Scientist: The target is shikimate kinase from Nitratidesulfovibrio, or possibly one domain of it, and the binder is a nanobody. Where do they meet?

Target: MSGSTGKDRFDTSGFVMRKQDVGDANATMTVSRAGRRPPFDPAAERIVILGLPGSGRRQLAELVAQRFGMQAATPDDDAAPEVVTELCCRTGLVLAAPVSAVRDEHLRACLRDGARVFYMMTNPVRLAAELGLSGEVGEKFCREALELETLSMGVLHFLLPDGRTPEQLVVNVCESLGVA

Starting nanobody: QVQLVETGGGLVQPGGSLRLSCTASGFDFSSYAGRWVRQAPGKGLEWLSGISGSGSKTTYADSVKGRFTISRDNAKNTLYLQMNSLQPDDTAVYFCAADLGSADSPGPDDLWRLYWGQGTQVTVSS

This is the structural model for those sequences.
């Protein structure tokens, strides 16, 4: 249970706590397998993974690319916008995009169009601590994280849960894509 | 291309009303429960309302019960949120989502199974 004072941007405790009302988890898997969604085609599609610095987005992108036989692209956090734009034109690619790209209105459209966009939920306060950021530097990190997370809500198709390893998150990506 | 697109946001004065729409393309929205969720400035995600795939079951968060009405028109592949008696505290980005895990449960969901739209801004200000 979060005792948030505005620092926990993605407080999802209410969502998770009430999931038990949905019913049979096997029925959920059956719905995904029944093809109510267009099937995911790794050769024709692009997966985009967004997340704050320190979230593990590059590691997840590499694992997802391995899982689907796709290529991974993991540009640095300071990659030029032109690099990100060029990558957004490719298929068969898992792109771990720098989350700062969401500040650029044109890049937001590029990231979302023709892609399945996943955002890795993280607690910014916890990430700041793990990165060794304290005092004013840590507070600035958290303020910027909140802005970036807000902008990312306009880009993402799927959220990935906090508190899981990249290996566990591959399972969630597969579930979101309707793939076993 | 699978999409959920919200429209109908805008600036409204306190006490006013807005109707939000969310149109799905590339999949049959009636196969999934629909959701409305909002995110106010500086706040987390707040679940507001859900509706079963058929439209036969609805549920609401206490904060909006009596003021907001969720509905759907499955022939148009569209989900609606009628918002009345709007207050400044209702200012937020409003998101539509499809619950890929269930057609029959309109309640809050496992977050990784929701497919999210882009959101539409609602601003309530005098």
């Amino acid at each position: 249970m979060s005792g948030s004072t505005g620092k926990d941007r993605f407080d999802t405790s209410g969502f998770v706590m009430r999931k038990q009302d949905v019913g049979d988890a096997n029925a959920t898997m059956t719905v995904s397998r029944a093809g109510r969604r267009p099937p995911f085609d790794p050769a024709a599609e692009r997966i985009v993974i967004l997340g704050l610095p320190g979230s593990g987005r590059r590691q997840l992108a590499e694992l997802v690319a391995q899982r689907f036989g796709m290529q991974a692209a993991t540009p640095d956090d300071d990659a030029a916008p032109e690099v990100v734009t060029e990558l957004c034109c490719r298929t068969g690619l898992v792109l771990a995009a720098p989350v700062s790209a969401v500040r650029d209105e044109h890049l937001r459209a590029c990231l979302r169009d023709g892609a399945r966009v996943f955002y890795m939920m993280t607690n910014p306060v916890r990430l700041a601590a793990e990165l060794g950021l304290s005092g004013e530097v840590g507070e600035k990190f958290c303020r910027e994280a909140l802005e970036l997370e807000t902008l990312s809500m306009g880009v993402l198709h799927f959220l990935l849960p906090d508190g899981r390893t990249p290996e566990q998150l591959v399972v969630n990506v597969c579930e979101s894509l309707g793939v076993a | 291309q699978v999409q959920l697109v919200e429209t109908g946001g805008g600036l409204v004065q306190p006490g006013g009303s807005l109707r939000l729409s969310c149109t799905a393309s590339g999949f049959d929205f009636s196969s999934y429960a629909g959701r409305w969720v909002r995110q106010a400035p500086g706040k987390g995600l707040e679940w507001l309302s859900g509706i079963s795939g058929s439209g036969s079951k609805t549920t609401y968060a206490d904060s909006v019960k009596g003021r907001f009405t969720i509905s759907r028109d499955n022939a148009k592949n569209t989900l609606y949120l009628q918002m009345n008696s709007l207050q400044p505290d209702d200012t937020a980005v409003y998101f539509c989502a499809a619950d890929l895990g269930s057609a029959d449960s309109p309640g809050p969901d496992d977050l990784w199974r929701l497919y999210w739209g882009q959101g539409t801004q609602v601003t309530v200000s005098s």

Colleague: The site spans loops, helices and a strand. Target Phe15 and Met153 meet the nanobody's framework, while target His157 through Pro161 meet mainly CDR3 and Trp116. Numbering is sequential along each chain, and residues are the nanobody's unless marked as the target's. All structures and outcomes here are predicted, not measured.

Scientist: What comes of tryptophan in place of both Asp99 and Asp110, with aspartate in place of Arg113?

Colleague: That trial greatly underperforms the start in silico. Of these CDR3 residues, Asp99 grazes target Lys19, Asp110 has no steady contact, and Arg113 holds a like charge near that lysine. Reversing the charge looks attractive, yet the variant has no reliable pose.

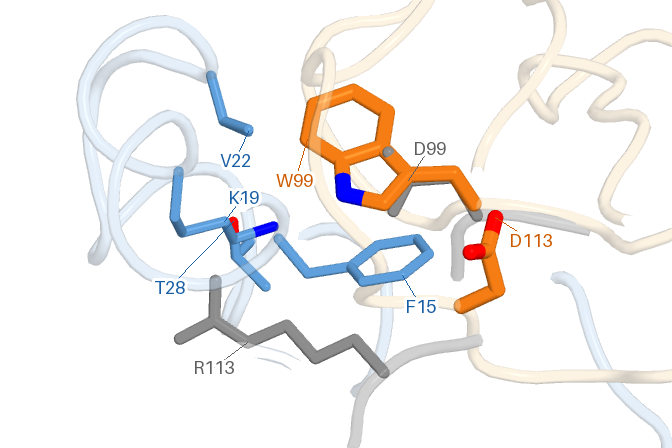
Aspartate at 113 and tryptophan at 99 overlaid on the earlier pose near target Lys19, with old side chains gray, new ones orange and target residues blue. Only one of the repeated predictions is pictured each time, with dashes for its possible hydrogen bonds; the text counts only contacts that most of the models share.

Scientist: And phenylalanine in place of Pro108, proline in place of Trp112 and valine in place of Arg113?

Colleague: The modelled interface deteriorates sharply, leaving placement uncertain. Trp112 rests on target Pro161, and its backbone hydrogen-bonds to target Ser176. Proline could disturb both contacts.

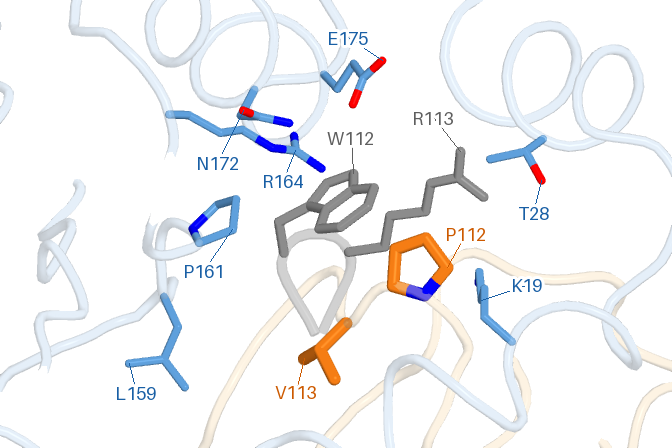
Proline at 112 and valine at 113, overlaid near target Lys19 and Pro161.

Scientist: What about aspartate in place of Ser31, with valine in place of Arg113?

Colleague: It underperforms badly in silico, without a dependable pose. Ser31, in CDR1, has no steady partner, and valine should relieve a repulsion, so the contacts don't explain this.

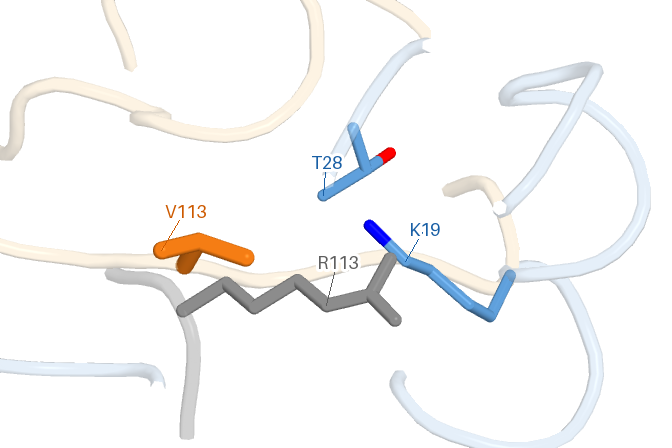
Valine at 113, overlaid near target Lys19 and Thr28.

Scientist: Valine in place of Gly101, and leucine in place of Pro108?

Colleague: The modelled interface deteriorates severely, with no clear docking. Gly101 lacks a steady contact and Pro108 only brushes target Arg18, so altered CDR3 shape may be responsible.

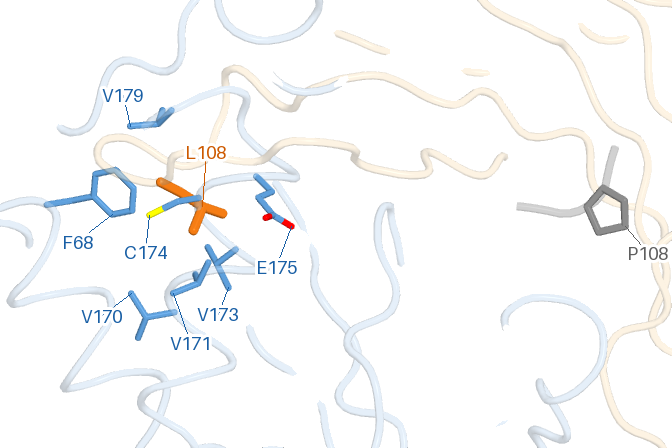
Leucine at 108, overlaid near target Cys174 and Glu175.

Scientist: How about tyrosine in place of Asp110 and proline in place of Tyr115?

Colleague: This pair greatly underperforms in silico and finds no convincing position. Proline removes the aromatic ring lying against target His157 and Phe158, and may distort the neighbouring backbone.

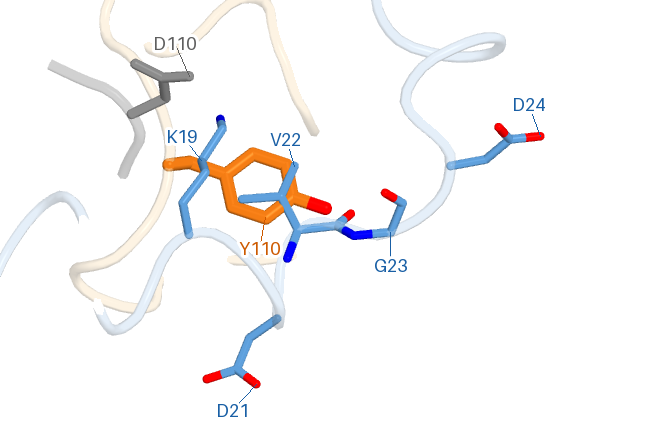
Tyrosine at 110, overlaid near target Lys19 and Asp21.

Scientist: Glutamate in place of both Tyr32 and Arg113?

Colleague: The modelled interface deteriorates greatly. Tyr32 leans on target Arg36. Acids might seem suited to target Arg36 and Lys19, but no trustworthy pose supports either pairing.

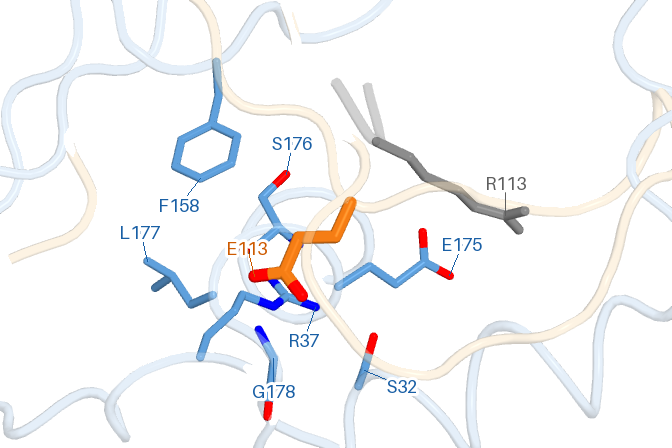
Glutamate at 113, overlaid near target Arg37 and Glu175.

Scientist: Leucine in place of Pro108, with isoleucine in place of Tyr115?

Colleague: In silico it underperforms by a wide margin, its placement unresolved. Isoleucine is hydrophobic, but lacks the flat face that tyrosine offers target His157 and Phe158.

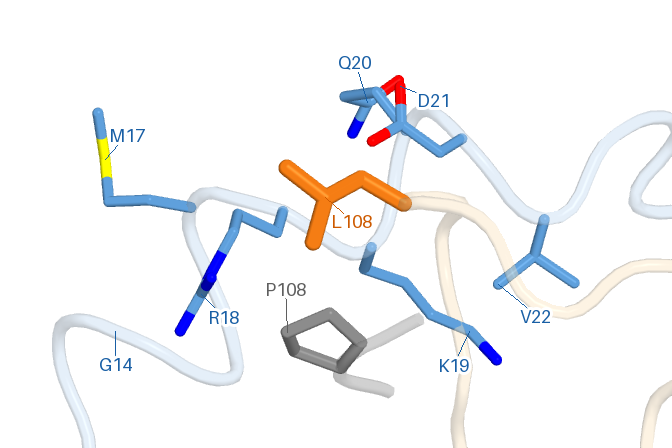
Leucine at 108, overlaid near target Arg18 and Lys19.

Scientist: What happens with leucine in place of Asp99 and glutamate in place of Leu111?

Colleague: The modelled interface deteriorates steeply, and no firm pose emerges. Leu111 nestles against target Thr12, Phe15 and Leu159, a largely nonpolar patch where burying a charge is probably costly.

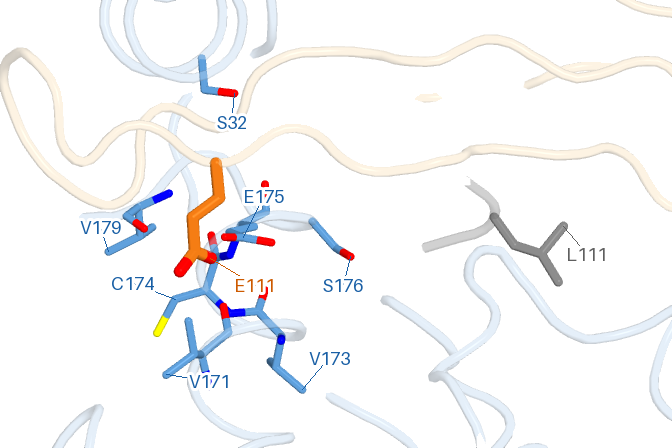
Glutamate at 111, overlaid near target Glu175 and Ser176.

Scientist: Leucine in place of Pro108, and glycine in place of Trp112?

Colleague: That underperforms in silico, plainly though less severely, again with uncertain docking. Glycine removes the ring resting on target Pro161, although the leucine may also matter.

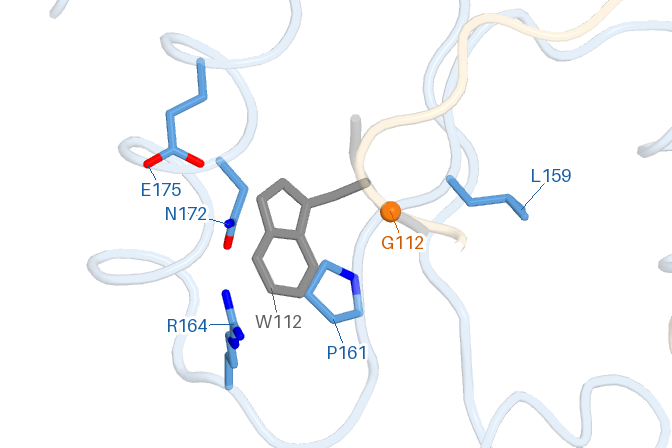
Glycine at 112, overlaid near target Pro161 and Arg164.

Scientist: And leucine in place of Ser105, with glutamate in place of Arg113?

Colleague: It underperforms heavily in silico and cannot be placed reliably. Ser105 hydrogen-bonds to the backbone of target Asp21, which a leucine side chain cannot do.

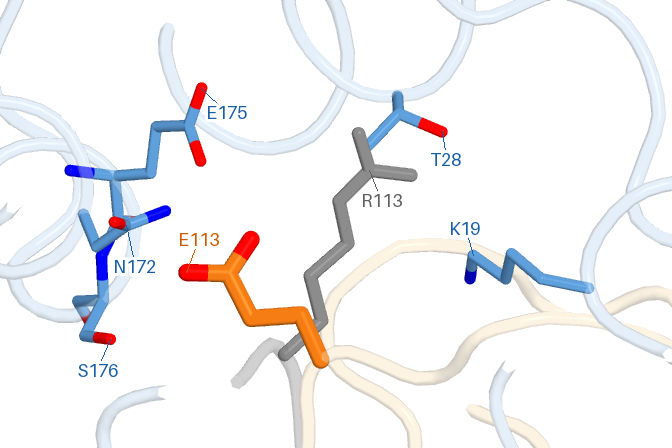
Glutamate at 113, overlaid near target Lys19 and Glu175.

Scientist: Aspartate in place of Leu111, and serine in place of Trp112?

Colleague: The modelled interface deteriorates drastically, with no credible pose. Small polar residues probably cannot replace the hydrophobic cover over target Phe15, Leu159 and Pro161.

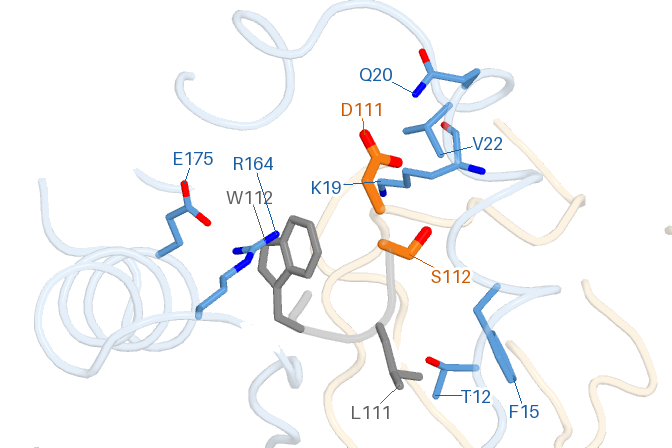
Aspartate at 111 and serine at 112, overlaid near target Phe15 and Arg164.

Scientist: What about alanine in place of both Gly50 and Pro108?

Colleague: This far outperforms the start in silico and becomes the best design so far. Position 50, in CDR2, gains a light touch on target Val22, while 108 grazes target Lys19 instead of Arg18. The pose shifts, bringing Lys57 and Thr59 against target Val22 and separating Arg113 from target Lys19. Better packing and less repulsion may explain it, but neither substitution is isolated.

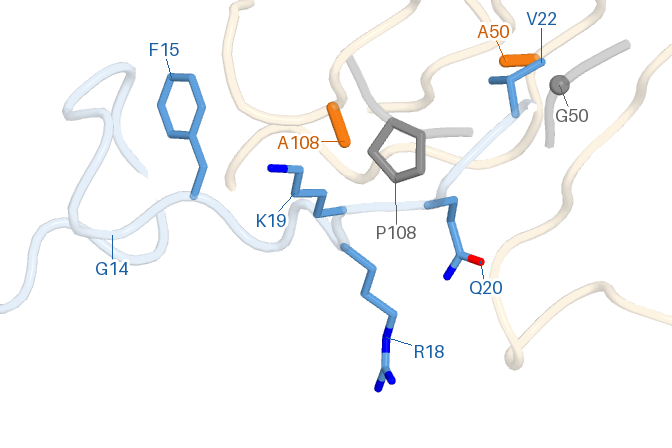
Alanines at 50 and 108, with target Arg18, Lys19 and Val22.

Scientist: Keeping those alanines, what of leucine in place of Asp28 and isoleucine in place of Tyr32?

Colleague: The modelled interface deteriorates greatly, and the pose becomes doubtful. Asp28 forms a salt bridge with target Arg36, while Tyr32 brushes target Arg36 and Arg37. Aliphatic side chains probably suit this basic loop poorly.

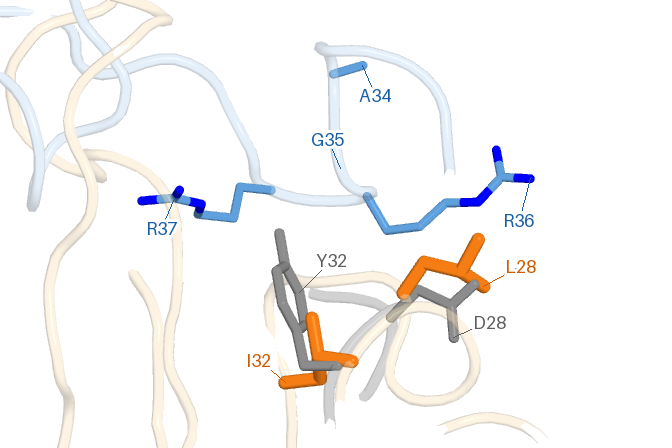
Leucine at 28 and isoleucine at 32, overlaid near target Arg36 and Arg37.

Scientist: Aspartate in place of Ser31, methionine in place of Gly34 and proline in place of Asp109?

Colleague: The modelled interface improves, and all three carry forward. Position 31 loses its contact with target Arg36, 34 still has no steady partner, and 109 trades packing against target Lys19 for a glancing contact with target Met17.

The benefit may be indirect, perhaps through proline stiffening CDR3. In the shifted pose, Leu111 reaches target Pro161, and Trp112 meets target Arg164 and hydrogen-bonds to target Glu175. Meanwhile Val2, Leu45 and Lys57 release target Pro38, Phe10 and Val22, respectively.

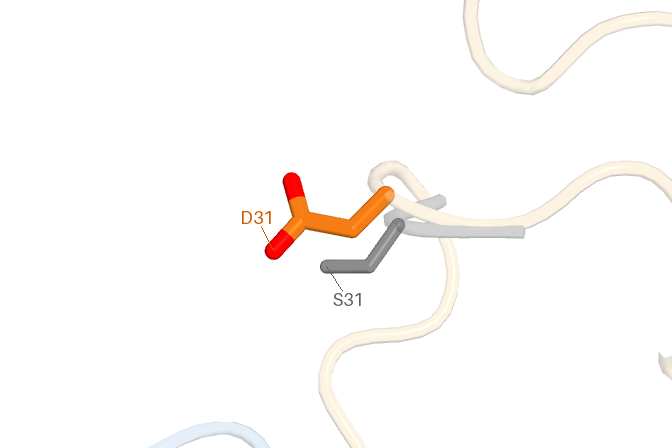
Aspartate at 31, with the old binder laid onto the new pose.

Scientist: Tryptophan in place of Phe27, and serine in place of Thr58?

Colleague: Together they outperform the best design so far in silico, and both are kept. Neither position steadily contacts the target before or after, so the effect seems indirect. The pose shifts, restoring Leu100 against target Phe158 and a hydrogen bond from Trp116's backbone to target Arg112.

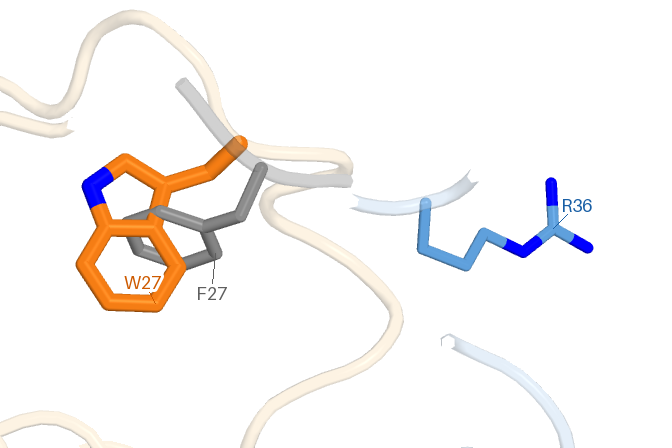
Tryptophan at 27 near target Arg36, with the old binder laid onto the new pose.

Scientist: Glycine in place of Ala50, and aspartate in place of Gly107?

Colleague: The modelled interface deteriorates. Position 50 loses its packing against target Val22, and 107 its backbone hydrogen bond with target Lys19, which may need glycine's flexibility. As the pose moves, Trp112 also loses contacts with target Arg164, Asn172 and Glu175.

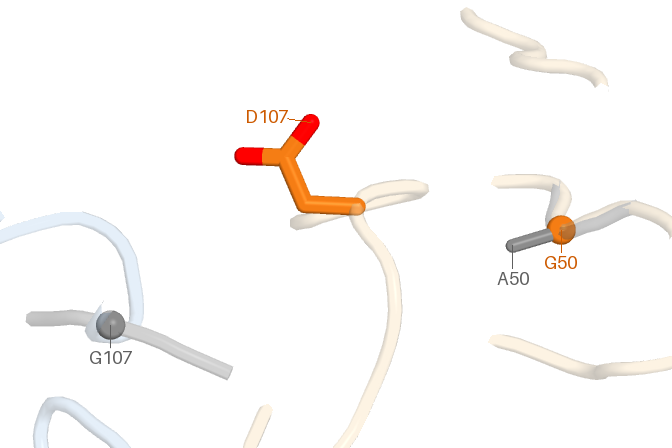
Glycine at 50 and aspartate at 107, with the old binder laid onto the new pose.

Scientist: Tyrosine in place of Arg35, and arginine in place of Ala50?

Colleague: That trial greatly underperforms in silico. Position 35 exchanges a light touch on target Val22 for packing against target Met17, and Trp27 reaches target Pro38. But Arg50, perhaps too bulky, only skims target Val22. The shifted pose also costs Trp112 its packing against target Arg164 and Glu175, and Arg113 its packing against that glutamate.

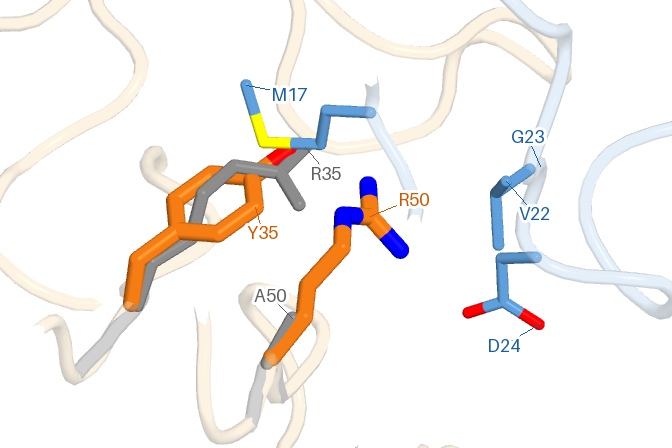
Tyrosine at 35 and arginine at 50 near target Met17 and Val22, with the old binder laid onto the new pose.

Scientist: Which design is best overall?

Colleague: The one carrying Trp27, Asp31, Met34, Ala50, Ser58, Ala108 and Pro109. It far outperforms the start in silico, with a confidently predicted interface.

Final nanobody: QVQLVETGGGLVQPGGSLRLSCTASGWDFSDYAMRWVRQAPGKGLEWLSAISGSGSKSTYADSVKGRFTISRDNAKNTLYLQMNSLQPDDTAVYFCAADLGSADSPGAPDLWRLYWGQGTQVTVSS

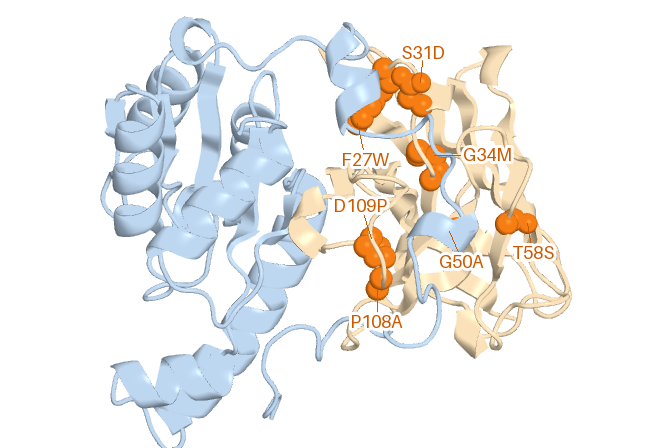
The final complex, with the target pale blue, the binder pale orange and side chains that differ from the start as orange spheres.

Scientist: So what does this target want from a binder?

Colleague: The predictions favor a hydrophobic core. Framework Leu45, Trp47 and Phe95 cover target Phe10, Phe15 and Met153. Aliphatic Leu100 and Leu111 join aromatic Trp112, Tyr115 and Trp116 along target His157 through Pro161, with Trp116 pairing backbones with that histidine.

Around this core, they favor small Ala50 against target Val22, Gly107 bonded to the backbone of target Lys19, and Pro109 against target Val16 and Lys19. Positive Arg113 ends up in a salt bridge with target Glu175, which also hydrogen-bonds to Trp112.

They disfavor variants with acids at 111, bulk at 50 or 108, lost rings at 32, 112 or 115, or replacements for Asp28 or Arg113. Since every trial combines substitutions, each of these preferences remains an inference.